A nanobody against a manganese transport regulator

The surface this nanobody covers on the manganese transport regulator from Bacillota is mostly helical, with adjoining loops, and mixes charged side chains with hydrophobic ones. Every structure and binding outcome here is a computer prediction, with no assay behind it.

Target: MNISKEDYLKVIYELGGENDLVSNKDIAIRLDISAPSVSEMIKKLLQDGFVEHTLYQGIRLTEYGTKEAKKIRNRHLLWEFFLVEKLGYNLDEIHEEAEKLEHVTSDILEERLDRYLNYPKECPHGSKIIREE

Starting nanobody: QVQLVESGGGLVQAGGSLRLSCTASGRAVSSLVMAWFRQAPGKERDRVSAIGASVGETWYHDSVKGRFTISRDNAKNTVYLQMNSLKPEDTAVYYCAAIFAYGYGEGDGYDYWGQGTQVTVSS

Folding the sequences together gives this model.
């Protein structure tokens, strides 16, 4: 699997990166990739303003990074809801499909999907879909 | 749907060794991030070590680094914690925990836990 900036942001958020420092080692473990690969991508995320670094202690999402991470996570969860509720997928089958769809979802598609599904509050696994406003 | 069973705890003298085992069922350990936690009486549960799914990156708490080794045997669906040079402060109930690796399932934290195995290190 080719691990994107969006995948990193989602994982950093899931590890508590909105409010707490997250180590490169924990990112590497969660993403199941090498520590050097994580270090390389973290430099790019710093340059793009998605994360901030506390020397020798880890990284945290910026406000901008948090907004982007929540967006990707919400797209993932909306697709999972759609796949189960509208297409009859088994819970064991939806994660891989949603991982692919989340990266190709436009803002307008996400909005229209959310509306079509009547703004679900959580995915079929019980993860909460958190919306701004 | 993921079940974790620990074994290998017991009483050992300071300086001794033990190997803990955690056997998973319901899912392959190659799709799980596996970790060992420990809880001493009156203390909070702390993560001791973790290992990634297939690449196998490892993490160790500073208090055990160099003494403990986490490893995985995919054929036995089992994760091990080799504990060497044991100290009385290592005395705790040790718990195996798991979360799906990225791409294999949802998880915001360690969702699956074993029942624990007691490790007692006598001085």
């Amino acid at each position: 699997m080719n691990i994107s900036k969006e995948d990193y942001l989602k994982v950093i958020y899931e590890l508590g990166g909105e409010n707490d420092l997250v180590s490169n080692k924990d990112i590497a473990i969660r993403l199941d990739i090498s520590a050097p690969s994580v270090s390389e991508m973290i430099k790019k995320l710093l340059q793009d303003g998605f994360v901030e670094h506390t020397l020798y202690q880890g990284i945290r999402l910026t406000e901008y990074g948090t907004k982007e991470a929540k967006k990707i996570r919400n797209r993932h969860l909306l697709w999972e809801f759609f796949l189960v509720e509208k297409l009859g997928y088994n819970l064991d089958e939806i994660h891989e499909e949603a991982e692919k769809l989340e990266h190709v979802t436009s803002d307008i598609l996400e909005e229209r999907l959310d509306r079509y599904l009547n703004y679900p509050k959580e995915c079929p696994h019980g993860s909460k879909i958190i919306r701004e406003e | 749907q993921v079940q974790l069973v620990e074994s290998g705890g017991g009483l050992v003298q300071a300086g001794g060794s033990l190997r803990l085992s955690c056997t998973a069922s319901g899912r392959a350990v190659s799709s799980l991030v596996m970790a060992w936690f420990r809880q001493a009486p009156g203390k909070e549960r702390d993560r001791v070590s973790a290992i990634g799914a297939s690449v196998g990156e490892t993490w160790y708490h500073d208090s055990v680094k160099g003494r403990f080794t986490i490893s995985r045997d995919n054929a036995k669906n089992t994760v091990y914690l080799q504990m060497n040079s044991l100290k009385p402060e290592d005395t705790a109930v040790y718990y195996c925990a798991a979360i799906f690796a990225y791409g294999y399932g949802e998880g915001d934290g360690y969702d699956y836990w074993g029942q624990g195995t007691q490790v007692t290190v006598s001085s």

Numbering is sequential along each chain, not by an antibody scheme. At the start, the binder's CDR2 lies along target Lys25 and Asp32 to Ala35, while CDR3 reaches from Arg30 toward His95 and Glu99. Replacements are always in the binder, and each trial is compared with the working design, the best so far.

Trial 1 puts valine in place of Ala53, tyrosine in place of Thr58 and serine in place of Gly105. The predicted effect on binding is strongly unfavorable. In CDR2, Ala53 grazes target Asp32 and the Thr58 backbone hydrogen-bonds to Lys25; in CDR3, Gly105 brushes Arg30 and His95. All three grow, so crowding is possible, but the variant has no reliable pose to inspect.

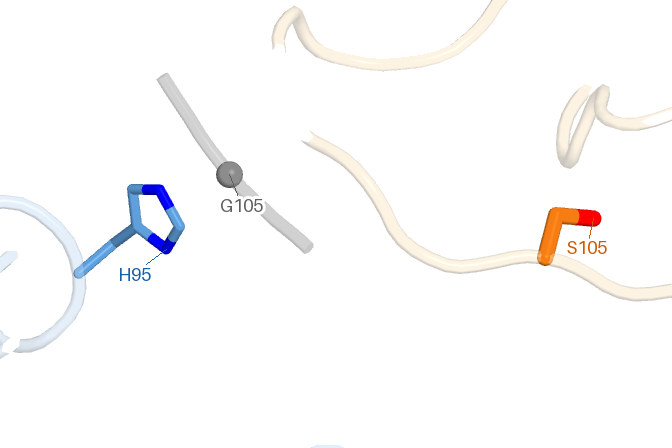
Serine in place of Gly105 near target His95, overlaid on the earlier pose, with old side chains gray, new ones orange and target residues blue. In every panel, a dashed line is a polar contact in that particular model; a bond that most other predictions lack is treated as absent in the text.

Trial 2 has isoleucine in place of Val33, tyrosine in place of Ala53 and tyrosine in place of Glu57. We'd expect much weaker binding. Val33, in CDR1, rests on target Ile29, and Glu57, in CDR2, forms a salt bridge with Lys25. Tyrosine cannot supply that charge, though without a dependable pose the cause stays open.

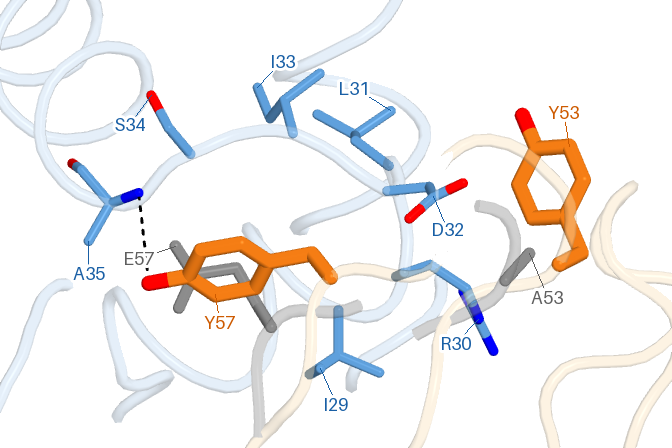
Tyrosines in place of Glu57 and Ala53, beside target Ile29 to Ala35.

Trial 3 places methionine in place of Gly52, and modelled recognition of the target is far poorer. This CDR2 glycine just reaches target Ile29 and Asp32. No credible pose emerges from this single change, suggesting that a long side chain lacks room or disturbs the loop.

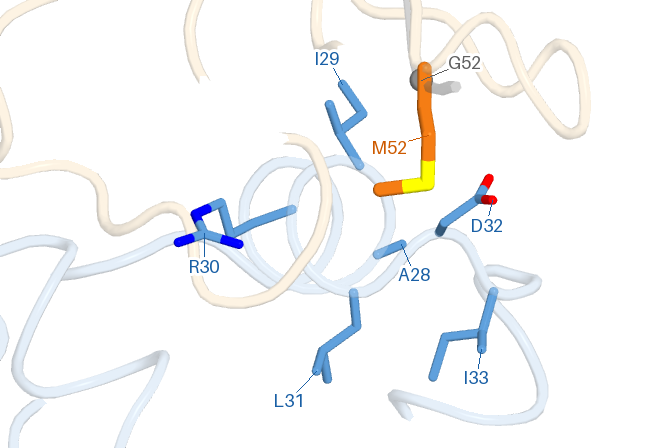
Methionine in place of Gly52, overlaid on the earlier pose near target Ala28 to Ile33.

Trial 4 moves to CDR3, with valine in place of Ile99, tyrosine in place of Phe100 and aspartate in place of Gly103. The computed effect is very unfavorable. Originally Ile99 skims target Arg30, the Phe100 backbone bonds to it, and Gly103 skims His95. Losing glycine's flexibility may matter, but the variant's placement is too uncertain to tell.

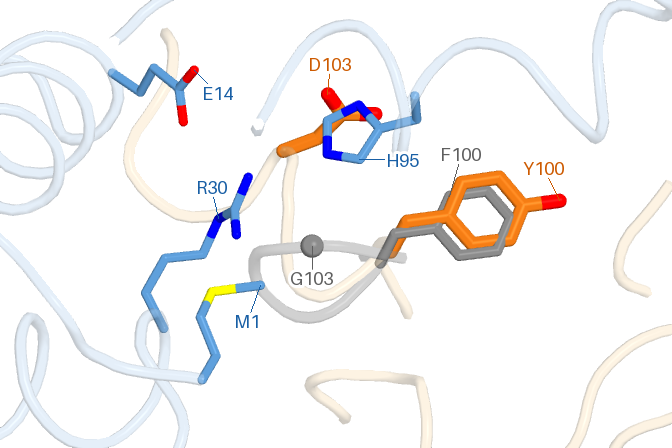
Aspartate in place of Gly103 and tyrosine in place of Phe100, overlaid on the earlier pose near target Arg30 and His95.

Trial 5 uses tyrosine in place of Val55, tyrosine in place of Glu106 and tryptophan in place of Asp108. Binding is expected to weaken. Tyr55 keeps valine's contacts and adds target Ser34. The CDR3 aromatics remove two negative charges near target Glu14 and pack against it instead. However, Asp108's salt bridge to target Arg73 disappears, as does Glu57's to Lys25, and the new packing apparently does not compensate.

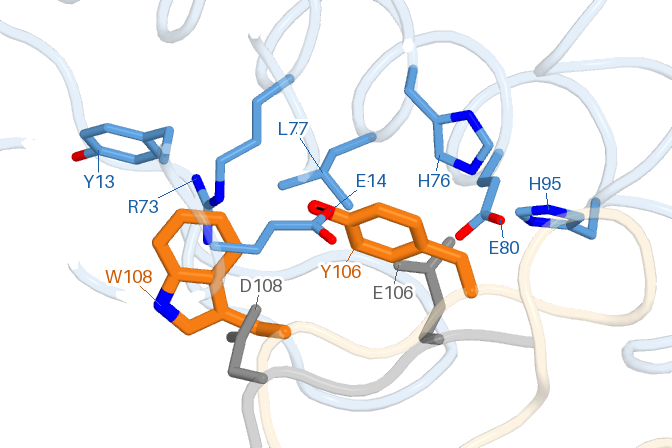
Tyrosine in place of Glu106 and tryptophan in place of Asp108, with target Tyr13, Glu14, Arg73 and His76.

Trial 6 brings valine in place of Ala101, arginine in place of Tyr102 and isoleucine in place of Tyr104. Predicted recognition improves, and this becomes the working design. Where alanine only grazed target Arg30, Val101 packs against Leu31 and Asp32 and bonds through its backbone to His95. Arg102 keeps tyrosine's backbone bond to target Arg30 and turns a hydrogen bond with Glu99 into a salt bridge. Tyr104 hardly met the target, whereas Ile104 nestles among Lys10, Glu14, Arg73, His76 and Leu77, whose nonpolar portions plausibly suit it. The credit cannot be divided among the three.

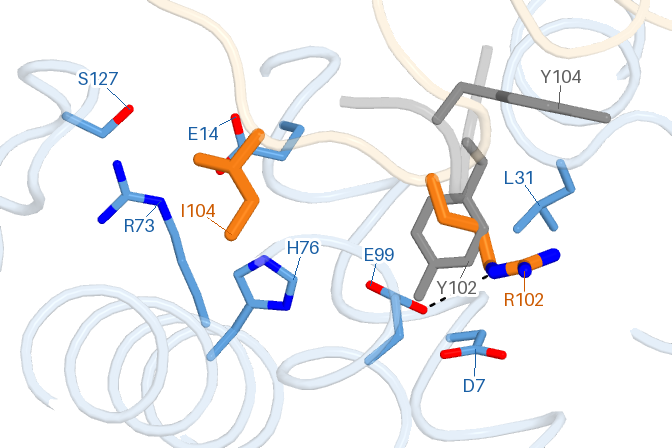
Arginine in place of Tyr102 and isoleucine in place of Tyr104, with target Asp7, Glu14, His76 and Glu99.

Trial 7 sets tryptophan in place of Glu57 and serine in place of Arg102. The modelled effect is sharply unfavorable, with no trustworthy pose. Glu57 hydrogen-bonds to the backbone of target Ala35, and Arg102 spans Asp7, Leu31 and Glu99. Tryptophan lacks the carboxylate and serine lacks both reach and charge, so either could be responsible.

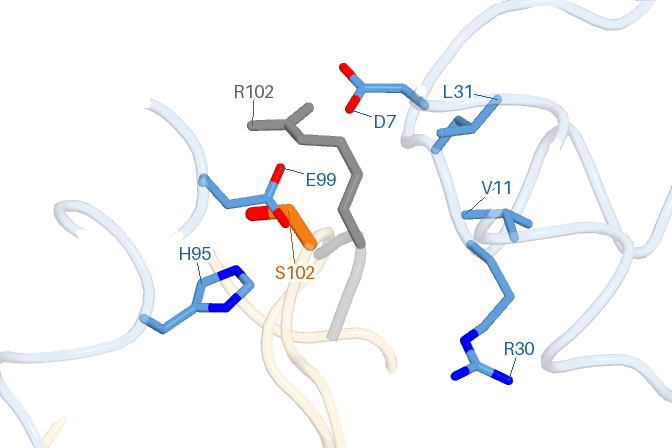
Serine in place of Arg102, overlaid on the earlier pose near target Asp7, Leu31 and Glu99.

Trial 8 has aspartate in place of Glu57, leucine in place of Phe100 and leucine in place of Ile104. We'd expect weaker binding. Both leucines keep their predecessors' partners, with Leu100 resting on target His95. The shorter Asp57 loses the bond to target Ala35, and Val101 slips off Leu31, so even conservative changes seem to loosen the fit.

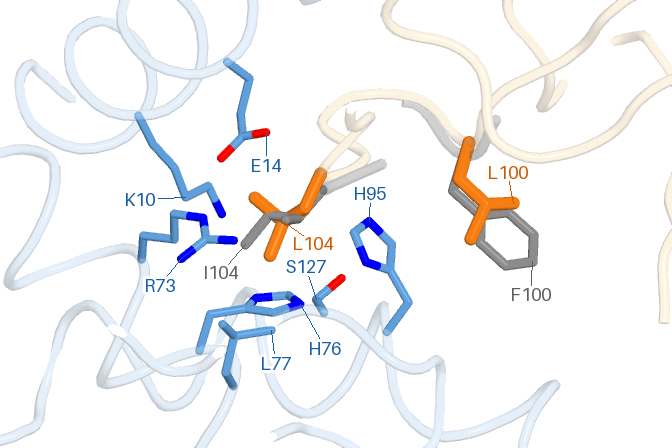
Leucines in place of Ile104 and Phe100, with target Lys10, His76, Leu77 and His95.

Trial 9 puts glutamine in place of Thr58, serine in place of Phe100 and glutamine in place of Val101. Computed recognition is much poorer. Position 58 loses its backbone bond to target Lys25, and Trp59 stops packing there. Neither Ser100 nor Gln101 holds a lasting contact, suggesting that target Leu31 and His95 prefer nonpolar partners.

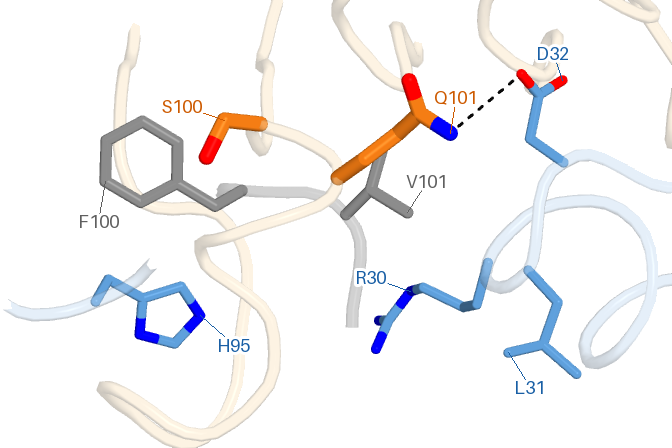
Glutamine in place of Val101 and serine in place of Phe100, with target Arg30 to Asp32 and His95.

Trial 10 combines arginine in place of Gly56, asparagine in place of Arg102 and aspartate in place of Gly105. The predicted effect is heavily unfavorable, and the pose is unresolved. The glycines lightly touch the target, Gly56 at Asp32 and Gly105 at Glu14 and Ser127. Asparagine forfeits the salt bridge to target Glu99, and aspartate might repel Glu14.

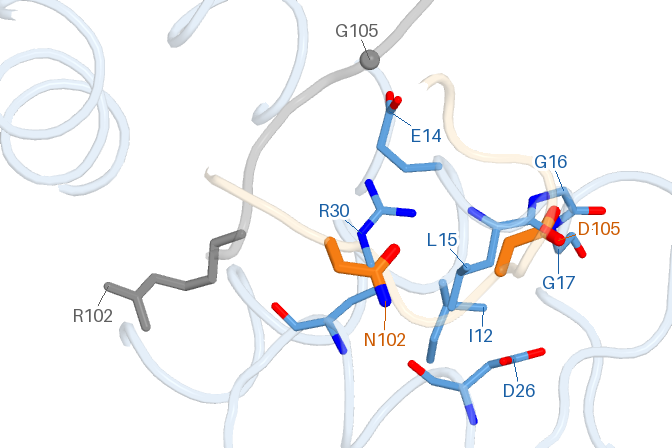
Asparagine in place of Arg102 and aspartate in place of Gly105, overlaid on the earlier pose, with target Glu14, Asp26 and Arg30.

Trial 11 tests glycine in place of Asp108. Binding is expected to strengthen, and the replacement is kept. By now Asp108 has no stable partner. Gly108 makes backbone hydrogen bonds to target Glu14 and Arg30, and binder residues 106 and 107 also bond to Glu14. Shedding a negative side chain probably lets the loop approach this glutamate.

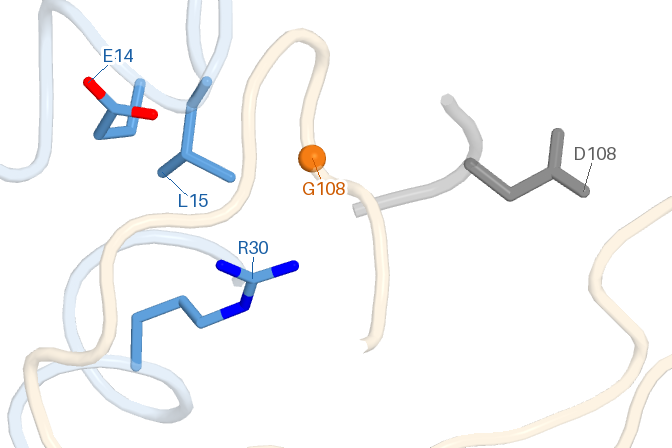
Glycine in place of Asp108 near target Glu14 and Arg30, with the old binder overlaid on the new pose.

Trial 12 introduces proline in place of Glu106 and threonine in place of Asp111. Modelled recognition improves, and both are carried forward. Pro106 gives up a backbone bond to target Glu14 and skims His125 to Ser127; Thr111 brushes His125, where aspartate had no settled contact. Binder residues 107 and 108 also release Glu14, while the backbones of Arg102 and Gly105 gain bonds to target Lys10 and Ser127. A stiffer, less acidic CDR3 may explain the gain.

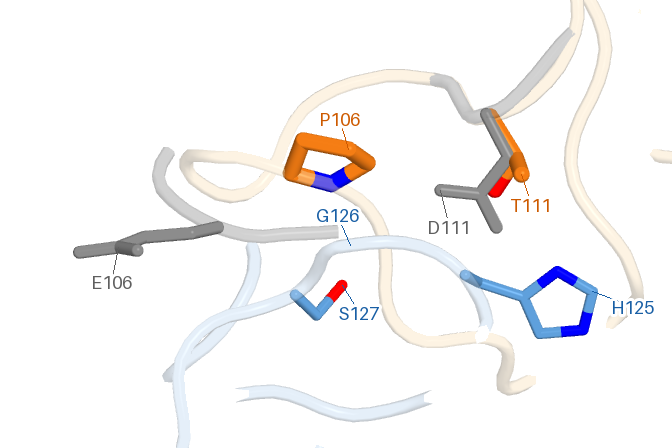
Proline in place of Glu106 and threonine in place of Asp111 near target His125 to Ser127, with the old binder overlaid on the new pose.

Trial 13 has proline in place of Val101, tyrosine in place of Ile104 and aspartate in place of Gly108. The computed effect is strongly unfavorable. Pro101 loses target Leu31, Tyr104 loses Lys10, and Asp108 drops the backbone bond to Arg30. The last reverses the gain isolated in trial 11, so it likely contributes.

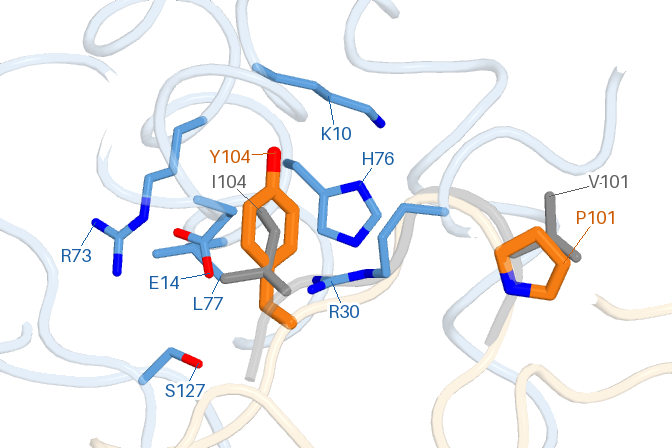
Tyrosine in place of Ile104 and proline in place of Val101, with target Lys10, Glu14, Arg30 and His76.

Trial 14 uses glycine in place of Val101 and tyrosine in place of Gly105. We'd expect weaker binding. Gly101 bonds to target Arg30 but abandons Leu31, Asp32 and His95. Tyr105 trades the bond to target Ser127 for packing on His125. Binder Ala53 also loses its bond to Asp32, hinting that valine helps seat CDR2.

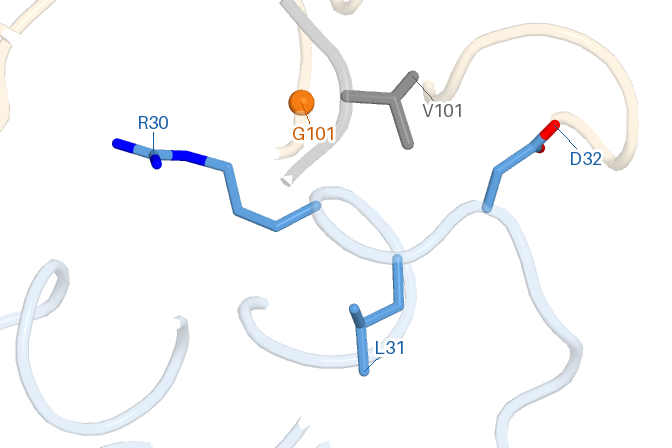
Glycine in place of Val101, beside target Arg30 to Asp32.

Trial 15 puts arginine in place of Thr111. Predicted recognition is about equal, and threonine stays. Arginine reaches further, packing on target His125 and hydrogen-bonding to its backbone and to Ser127. Binder Gly105 loses its own bond to Ser127, so the changes may cancel.

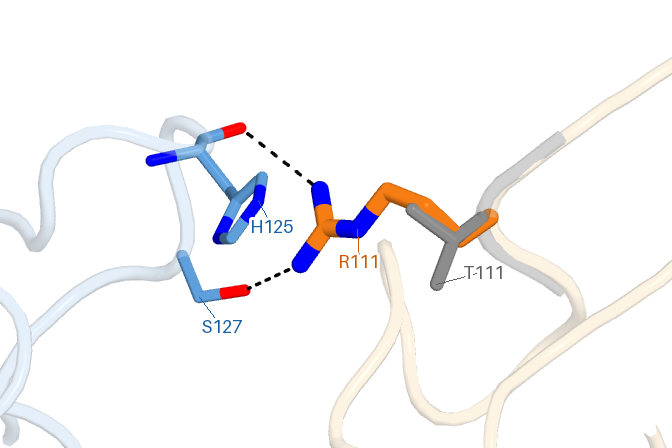
Arginine in place of Thr111, with target His125 and Ser127.

The best design is that of trial 12, predicted to bind far better than the start, with a confidently modelled interface. It carries Val101, Arg102, Ile104, Pro106, Gly108 and Thr111.

Final nanobody: QVQLVESGGGLVQAGGSLRLSCTASGRAVSSLVMAWFRQAPGKERDRVSAIGASVGETWYHDSVKGRFTISRDNAKNTVYLQMNSLKPEDTAVYYCAAIFVRGIGPGGGYTYWGQGTQVTVSS

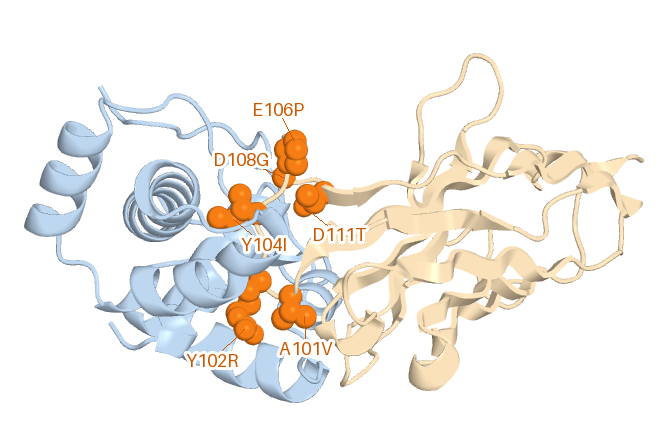
The final complex, target pale blue and binder pale orange, with side chains that differ from the start as orange spheres.

Against this target, the predictions favor keeping CDR2 intact: glycine at 52, residues 53 to 55 hydrogen-bonding to target Asp32, and Glu57 to Trp59 holding Lys25. Binder Arg47 and Arg27 add salt bridges to target Asp26 and Glu96. In CDR3 they favor nonpolar side chains at 100 and 101 against target His95 and Leu31, a long positive one at 102 between Asp7 and Glu99, a branched aliphatic one at 104 beside Leu77, and glycine at 108. The clearest things to avoid are methionine at 52 and aspartate at 108. Bulkier CDR2 residues and short polar ones at 102 also fare poorly in the predictions, though only tested alongside other replacements.